# Replacements in an antibody Fv against a molybdopterin synthase sulfur carrier subunit

The target, a molybdopterin synthase sulfur carrier subunit from Hyphomicrobiales: MKIIFFAKIREIIGKEEENIAFPENVRTVNDMLSFLKEYNKIYYNVFENYDFLIACDEELVDMDYNISKTKEIAIFPPVTGG

The starting Fv: VH: QVQLQQSGPGLVKPSGTLSLTCAVSGASVDDDAFYSWVRQSPGRGLEWIGGIYGTKFTSYSPSLKSRVTMSVDQPKNQFSLHLTSVTAADTAVYYCARFPEDSAYWGQGTLVTVSS VL: DIQLTQSPSSLSVSVGDRVTITCRASQAIRNTFAWYQQKPGKAPKLLLYAASNLQSGVPSRFSGSGSGTDFTLTISSLQPEDFATYYCQHLYFKIFFGGGTKVEIK

In silico complex, binder last:
């Protein structure tokens, strides 16, 4: 799974992208976020303390979206409303 | 200074395609903002149609998703709306908008009437 | 999907009145939440973002509060230029607007 970070999220994480292999029990965006929080303390800090939006294969999605066939995920800061 | 300038026809025949373009100045359409179309029927509230982030990350209103396409012309710094199979219910003022993190910018609005 | 319900749908008020407008989300949401003012024939104008942050150039008589499902816009002392329609907005992966609150002269 390729993950791309944008704007303030990219700056905090310190890289533009990462490749992570998720276990089979990571099926939704929520599952992925929970996994990432335990994978790395920088990810824990970002996903606990900052608001963000998620796109899967160029489509903006909610937290229960199924990612089992997703090839690319983008994570970026909220816009107006945020 | 960021400005959004709308263009496109204000009259569309039933079953036709509504097409509008928003020219952006003072910001780049590939920046960290959500570029959206919003409409407002006469005497009604605001209805979000769809948006694009980063020239390619899209989200559309579920009620319109089957009829809506948005696109970015990055060389011209413009983004566009296409709404197919229009009916009288699509008569509205259409706004383009740019939503960065801590602000909002709106086009001037275009009244589009769906009529024979 | 999230629904935003604004209350009241309209208000008749006088200059100097304290105005309170509420917006209720159909489920708990983050503070990715904004308030807009719209006058006839004009595009909406952003007043507050992130529920309570005042936009640059907006008078301090406007304030916002709330979290979870209940959000409030307050005008502490209504001025003549404040007669308008007010909308709440939430953005997550889609944008949702409230139905609007028309504030008009008594």
């Amino acid at each position: 799974m390729k993950i791309i970070f944008f704007a303030k999220i990219r700056e905090i994480i310190g890289k533009e992208e990462e490749n992570i292999a998720f276990p089979e029990n990571v099926r939704t965006v929520n599952d992925m976020l929970s996994f990432l929080k335990e994978y790395n303390k920088i990810y824990y800090n970002v996903f606990e303390n900052y608001d963000f939006l998620i796109a899967c294969d160029e489509e903006l999605v909610d937290m229960d979206y199924n990612i089992s066939k997703t090839k690319e995920i983008a994570i970026f800061p909220p816009v107006t409303g945020g | 200074q960021v400005q959004l300038q709308q263009s496109g026809p204000g009259l569309v025949k039933p079953s036709g395609t509504l097409s509008l373009t928003c020219a952006v100045s003072g910001a780049s359409v590939d920046d960290d903002a959500f570029y959206s179309w919003v409409r407002q029927s006469p005497g009604r509230g605001l209805e979000w149609i769809g948006g694009i982030y980063g020239t390619k990350f899209t989200s559309y209103s579920p009620s319109l998703k089957s009829r809506v396409t948005m696109s970015v012309d990055q060389p011209k710094n413009q983004f566009s709306l296409h709404l197919t199979s229009v009916t009288a219910a699509d008569t509205a003022v259409y706004y383009c908008a740019r939503f960065p993190e801590d602000s909002a910018y709106w086009g001037q609005g275009t009244l589009v009437t769906v009529s024979s | 999907d999230i629904q935003l319900t604004q209350s009241p749908s309209s208000l008749s008020v006088s200059v100097g009145d304290r105005v309170t407008i509420t917006c209720r989300a159909s489920q708990a949401i983050r503070n990715t939440f904004a308030w807009y003012q719209q006058k006839p024939g004009k595009a909406p104008k952003l007043l507050l973002y992130a529920a309570s942050n005042l936009q640059s150039g907006v008078p301090s008589r406007f304030s916002g509060s709330g979290s979870g499902t209940d959000f409030t816009l307050t005008i502490s002392s209504l001025q003549p230029e404040d007669f308008a329609t007010y909308y709440c907005q939430h953005l997550y992966f889609k944008i949702f607007f409230g139905g609007g609150t028309k504030v008009e002269i008594k």

The site spans a hydrophobic patch (target F6, L53, A55, A74 and F76), an acidic loop around L60, and the C-terminal tail, P77 to G82. Numbering is sequential along each chain and follows no antibody scheme. All structures, and all judgments of whether binding rises, falls or holds, are computed rather than measured. Each variant is compared with its parent, the best design so far.

## Heavy-chain G to F at position 54, T to S at 58 and F to W at 99

Together, these replacements yield a much tighter predicted binder, which becomes the parent. Where glycine made no stable contact, heavy-chain F54 rests against target F6 and F76. Heavy-chain S58 keeps the backbone hydrogen bonds to target E58 and L60, while position 99 trades packing against target T80 for a glancing contact with V79. The new aromatic cluster plausibly helps, although no replacement is isolated here.

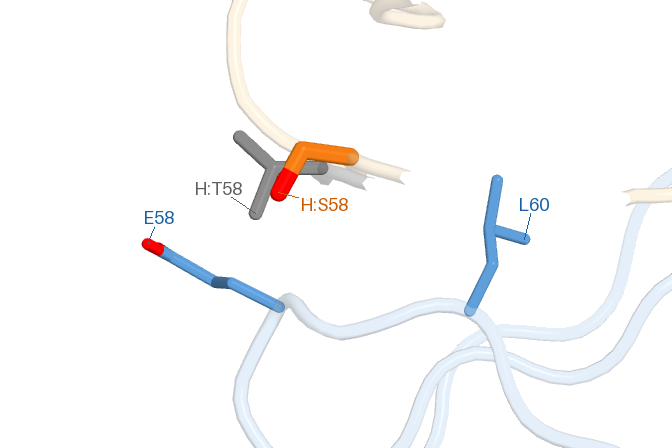
Heavy-chain T (gray) to S (orange) at position 58, with target E58 and L60 (blue). Here and below, any dashes link polar atoms that lie close in one sampled model; some don't hold up in repeat predictions, and the text doesn't count them.

## Heavy-chain Y to T at position 53 and F to L at 57, light-chain Y to F at 92

This variant is expected to lose much of its affinity. In the parent, heavy-chain Y53 and F57 cover the hydrophobic patch, and light-chain Y92 hydrogen-bonds to the backbone of target F52. Smaller side chains and a missing hydroxyl could undo this, but the variant cannot be placed reliably on the target.

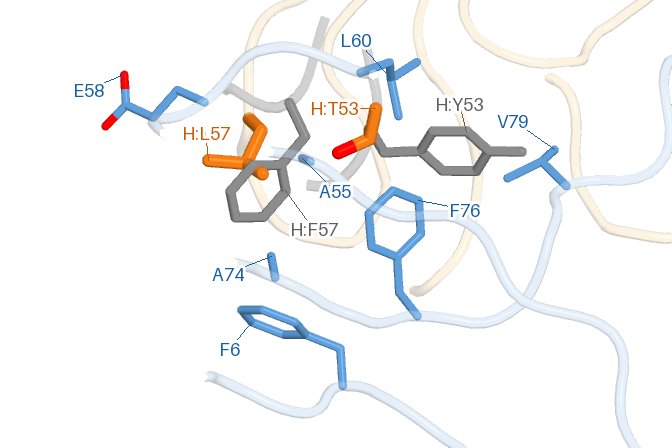
Heavy-chain Y to T at position 53 and F to L at 57, with target F6, L60, F76 and V79.

## Heavy-chain S to I at position 58 and S to F at 59, light-chain R to Y at 30

The variant shows sharply reduced predicted binding. It adds bulk beside target E58 and L60 and removes the arginine that paired with target D51. Its bound arrangement is too uncertain to reveal which change matters.

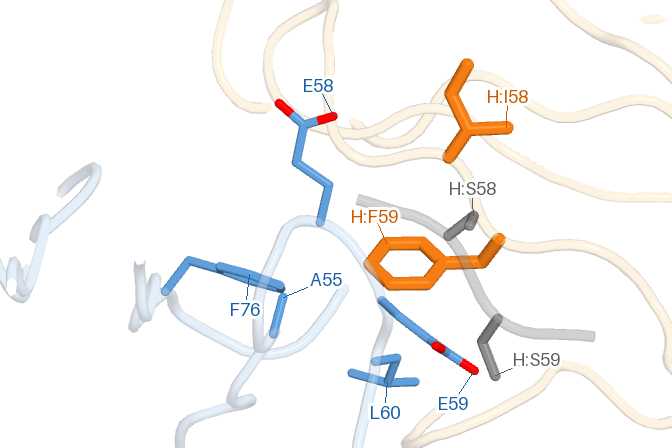
Heavy-chain S to I at position 58 and S to F at 59, with target E58, E59 and L60.

## Light-chain F to K at position 93

Benchmarked against the parent, this variant ranks far lower for predicted binding. Phenylalanine lies against target L60, V61 and D62; lysine leaves V61, reaches L53 and forms a salt bridge with D62. The charge pair apparently cannot compensate for the ring's broad nonpolar face.

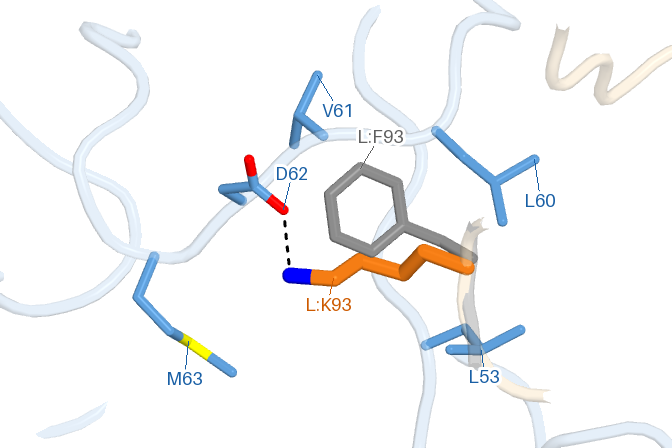
Light-chain F to K at position 93, with target L53, L60, V61 and D62.

## Light-chain Y to T at position 92

This variant is computed to bind more weakly than the parent. Tyrosine contacts target L53 and hydrogen-bonds to the F52 backbone, whereas threonine, presumably too short, makes no lasting contact.

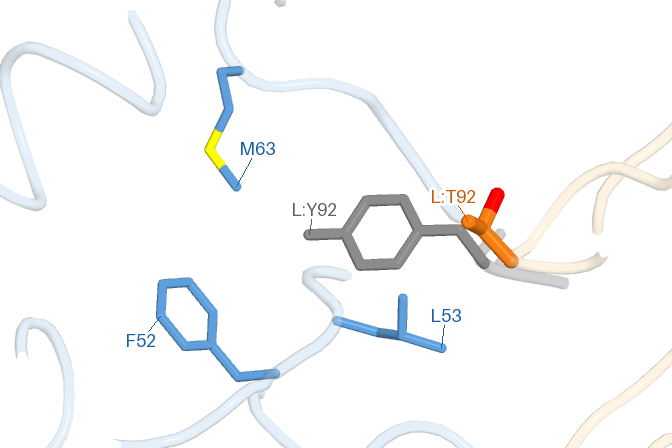
Light-chain Y to T at position 92, with target F52, L53 and M63.

## Light-chain T to P at position 32

According to the model, proline probably leaves recognition intact, and the parent is retained. Both residues sit against target T80, suggesting that the threonine hydroxyl contributes little here.

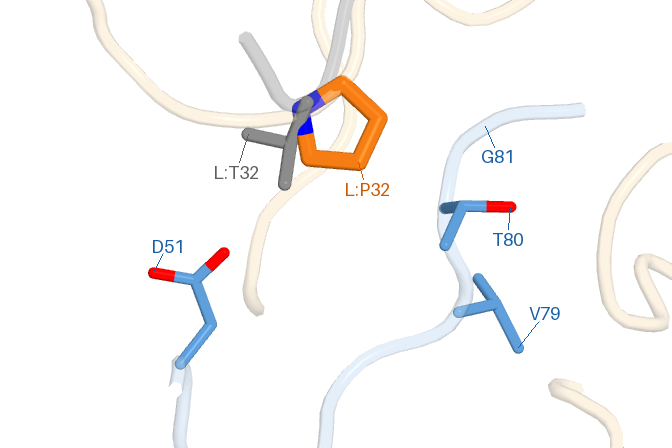
Light-chain T to P at position 32, with target D51, V79, T80 and G81.

## Heavy-chain S to V at position 59

Valine here yields a looser predicted binder. Serine touches only target L60, and valine adds A55 and F76, but the Fv shifts. Although new contacts form, heavy-chain Y53 loses target L53, L60 and its hydrogen bond to V79, apparently a poor exchange.

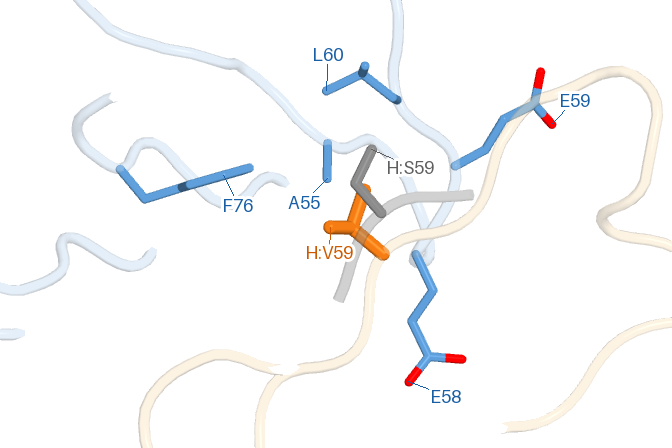
Heavy-chain S to V at position 59, with the old binder overlaid on the new pose beside target A55, L60 and F76.

## Heavy-chain S to T at position 58

This variant is expected to gain affinity, and the restored threonine is carried forward. The backbone hydrogen bonds to target E58 and L60 persist, and light-chain Y92 gains contact with target P78. The local contacts do not explain the gain, though a β-branched residue may favor the extended backbone that such pairing needs.

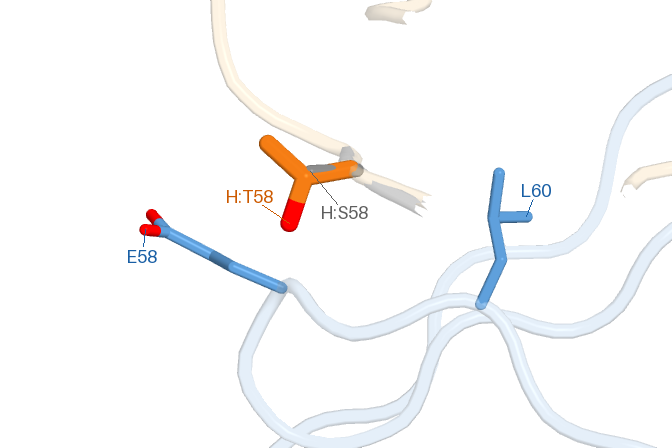
Heavy-chain S to T at position 58, with target E58 and L60.

## Light-chain F to K at position 93, with heavy-chain T58

The variant shows greatly reduced predicted binding. Lysine again pairs with target D62, this time keeping V61 but losing L60. The repeated result suggests that this position needs nonpolar coverage more than complementary charge.

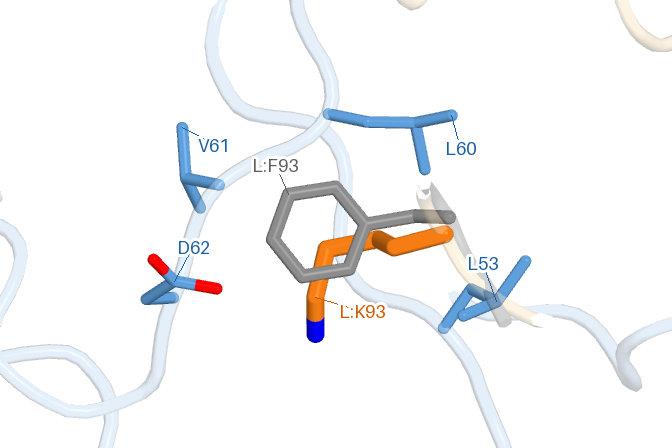
Light-chain F to K at position 93, with target L53, L60, V61 and D62.

## Heavy-chain Y to L at position 53

Set against the parent, this variant ranks lower for predicted binding. Tyrosine touches target L53, L60, F76 and V79 and hydrogen-bonds to the V79 backbone; leucine retains only F76. Hydrophobicity alone seems insufficient to link the patch and the tail.

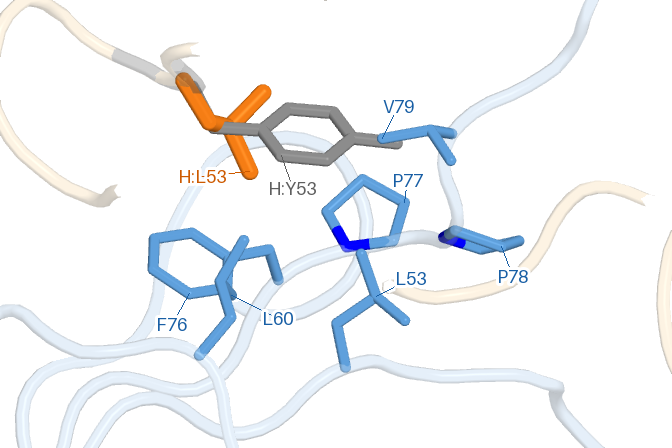
Heavy-chain Y to L at position 53, with target L53, L60, F76 and V79.

## Heavy-chain E to N at position 101

This variant is computed to bind more strongly and becomes the parent. Both residues hydrogen-bond to target T80, but the asparagine side chain also engages its backbone. Nearby, heavy-chain P100 and D102 gain backbone hydrogen bonds to target G81 and T80, respectively, and heavy-chain W99 moves from target G82 to G81. The shorter, neutral amide may seat the tail better along CDR-H3.

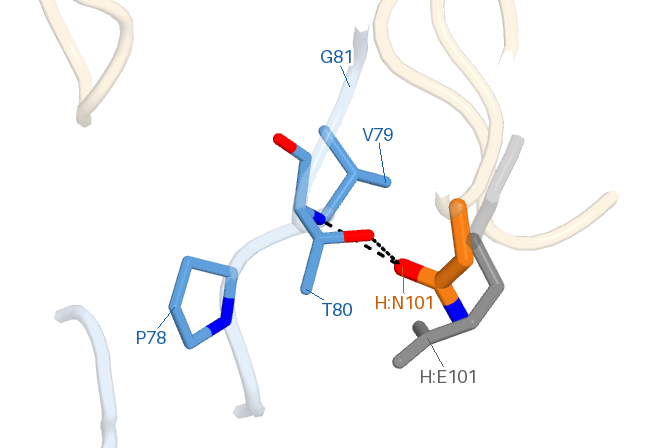
Heavy-chain E to N at position 101, with target P78, V79, T80 and G81.

## Heavy-chain S to I at position 59

Per the model, isoleucine probably impairs recognition. It touches target L60 as serine does, but the tail contacts rearrange: despite some gains, heavy-chain Y53 loses its packing against target V79, and heavy-chain W99 and P100 release target G81. As with valine, extra bulk here seems to disturb other residues.

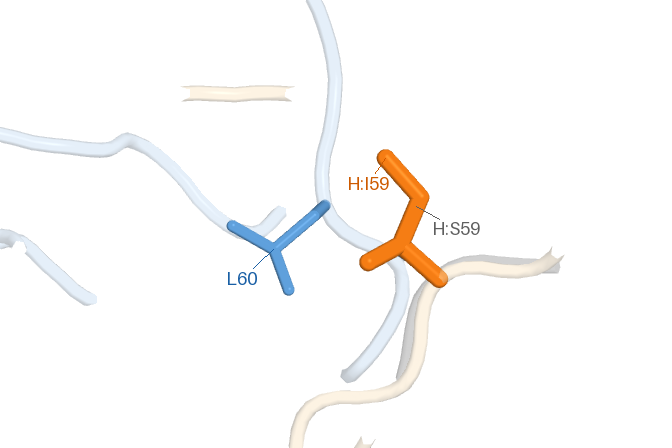
Heavy-chain S to I at position 59, with target L60.

## Heavy-chain K to R at position 56 and P to E at 100, light-chain K to R at 94

These replacements yield a binder predicted to be about equal to the parent, and are not kept. Heavy-chain R56 adds salt bridges to target E58 and E72, heavy-chain E100 preserves the backbone bond to target G81, and light-chain position 94 stays unengaged. Heavy-chain D102 loses its bonds to target T80, so gains and losses may cancel.

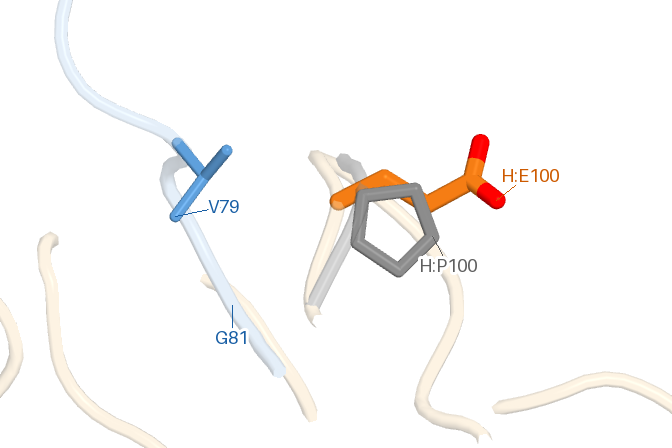
Heavy-chain P to E at position 100, with target V79 and G81.

## Light-chain Y to A at position 92

This variant is expected to lose affinity. Alanine gives up the hydrogen bond to target F52 and the contacts with L53 and P78, while light-chain Y36 loses target G82. Like threonine, it appears to lack the necessary reach.

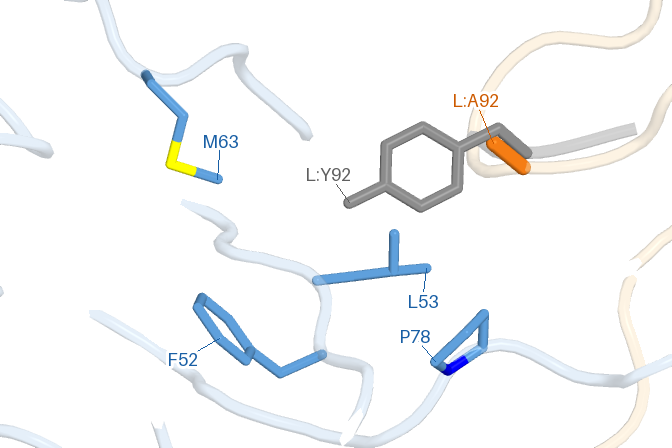
Light-chain Y to A at position 92, with target F52, L53, M63 and P78.

## Heavy-chain F to I at position 54 and D to N at 102, light-chain F to D at 93

The variant shows far weaker predicted binding, and its pose shifts. Heavy-chain I54 loses target F6 and F76, heavy-chain N102 only grazes the tail, and light-chain D93 retains just target L60. Repulsion from target D62 may contribute, but the replacements cannot be judged separately.

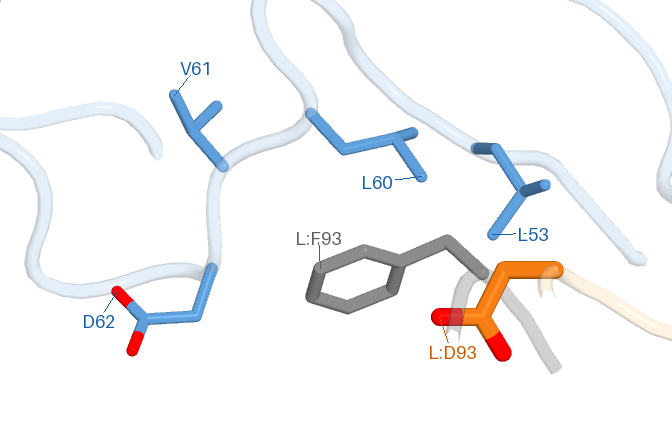
Light-chain F to D at position 93, with target L53, L60, V61 and D62.

## Heavy-chain D to P at position 102

Compared with the parent, this variant ranks far lower for predicted binding. Aspartate hydrogen-bonds to target T80 and G81, whereas proline merely brushes G81 and G82. Heavy-chain P100 and S103 also lose their backbone bonds to the tail. Proline removes the carboxylate, as asparagine did, and additionally lacks a backbone NH, which probably helps unravel the network.

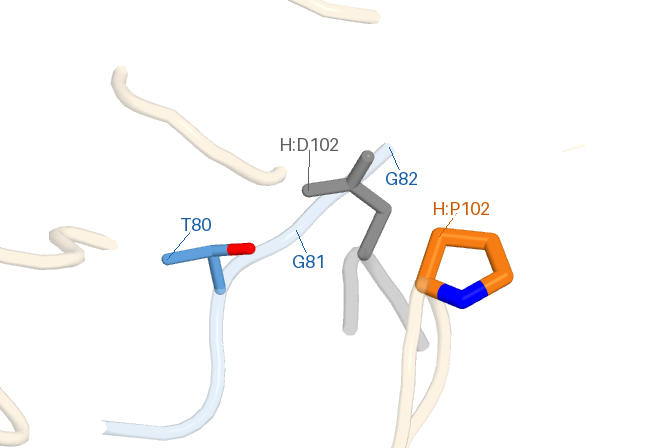
Heavy-chain D to P at position 102, with target T80, G81 and G82.

## The resulting design and what the target favors

The best design carries heavy-chain G to F at position 54, F to W at 99 and E to N at 101, and is predicted to bind far better than the starting Fv.

Its sequence: VH: QVQLQQSGPGLVKPSGTLSLTCAVSGASVDDDAFYSWVRQSPGRGLEWIGGIYFTKFTSYSPSLKSRVTMSVDQPKNQFSLHLTSVTAADTAVYYCARWPNDSAYWGQGTLVTVSS VL: DIQLTQSPSSLSVSVGDRVTITCRASQAIRNTFAWYQQKPGKAPKLLLYAASNLQSGVPSRFSGSGSGTDFTLTISSLQPEDFATYYCQHLYFKIFFGGGTKVEIK

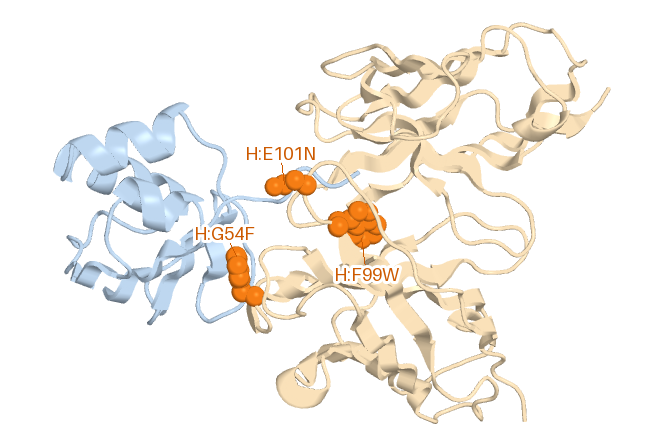
The final complex, with the target pale blue, the binder pale orange and side chains that differ from the start as orange spheres.

The predictions favor aromatic coverage of the target's hydrophobic surface by heavy-chain Y53, F54 and F57 and light-chain Y92 and F93, with both tyrosines also bonding to the target backbone. Support for heavy-chain F54, F57 and W99 comes only from combined replacements. Along target E58 to L60, the preference is for threonine at heavy-chain position 58 and a small serine at 59. The target's tail is best held by hydrogen bonds from heavy-chain positions 100 to 103, with asparagine at 101 and aspartate at 102.

The predictions disfavor shortening either tyrosine, placing charge at light-chain position 93, enlarging heavy-chain position 59 or putting proline at heavy-chain position 102. Despite the site's acidic residues, no variant that adds a salt bridge improves predicted binding.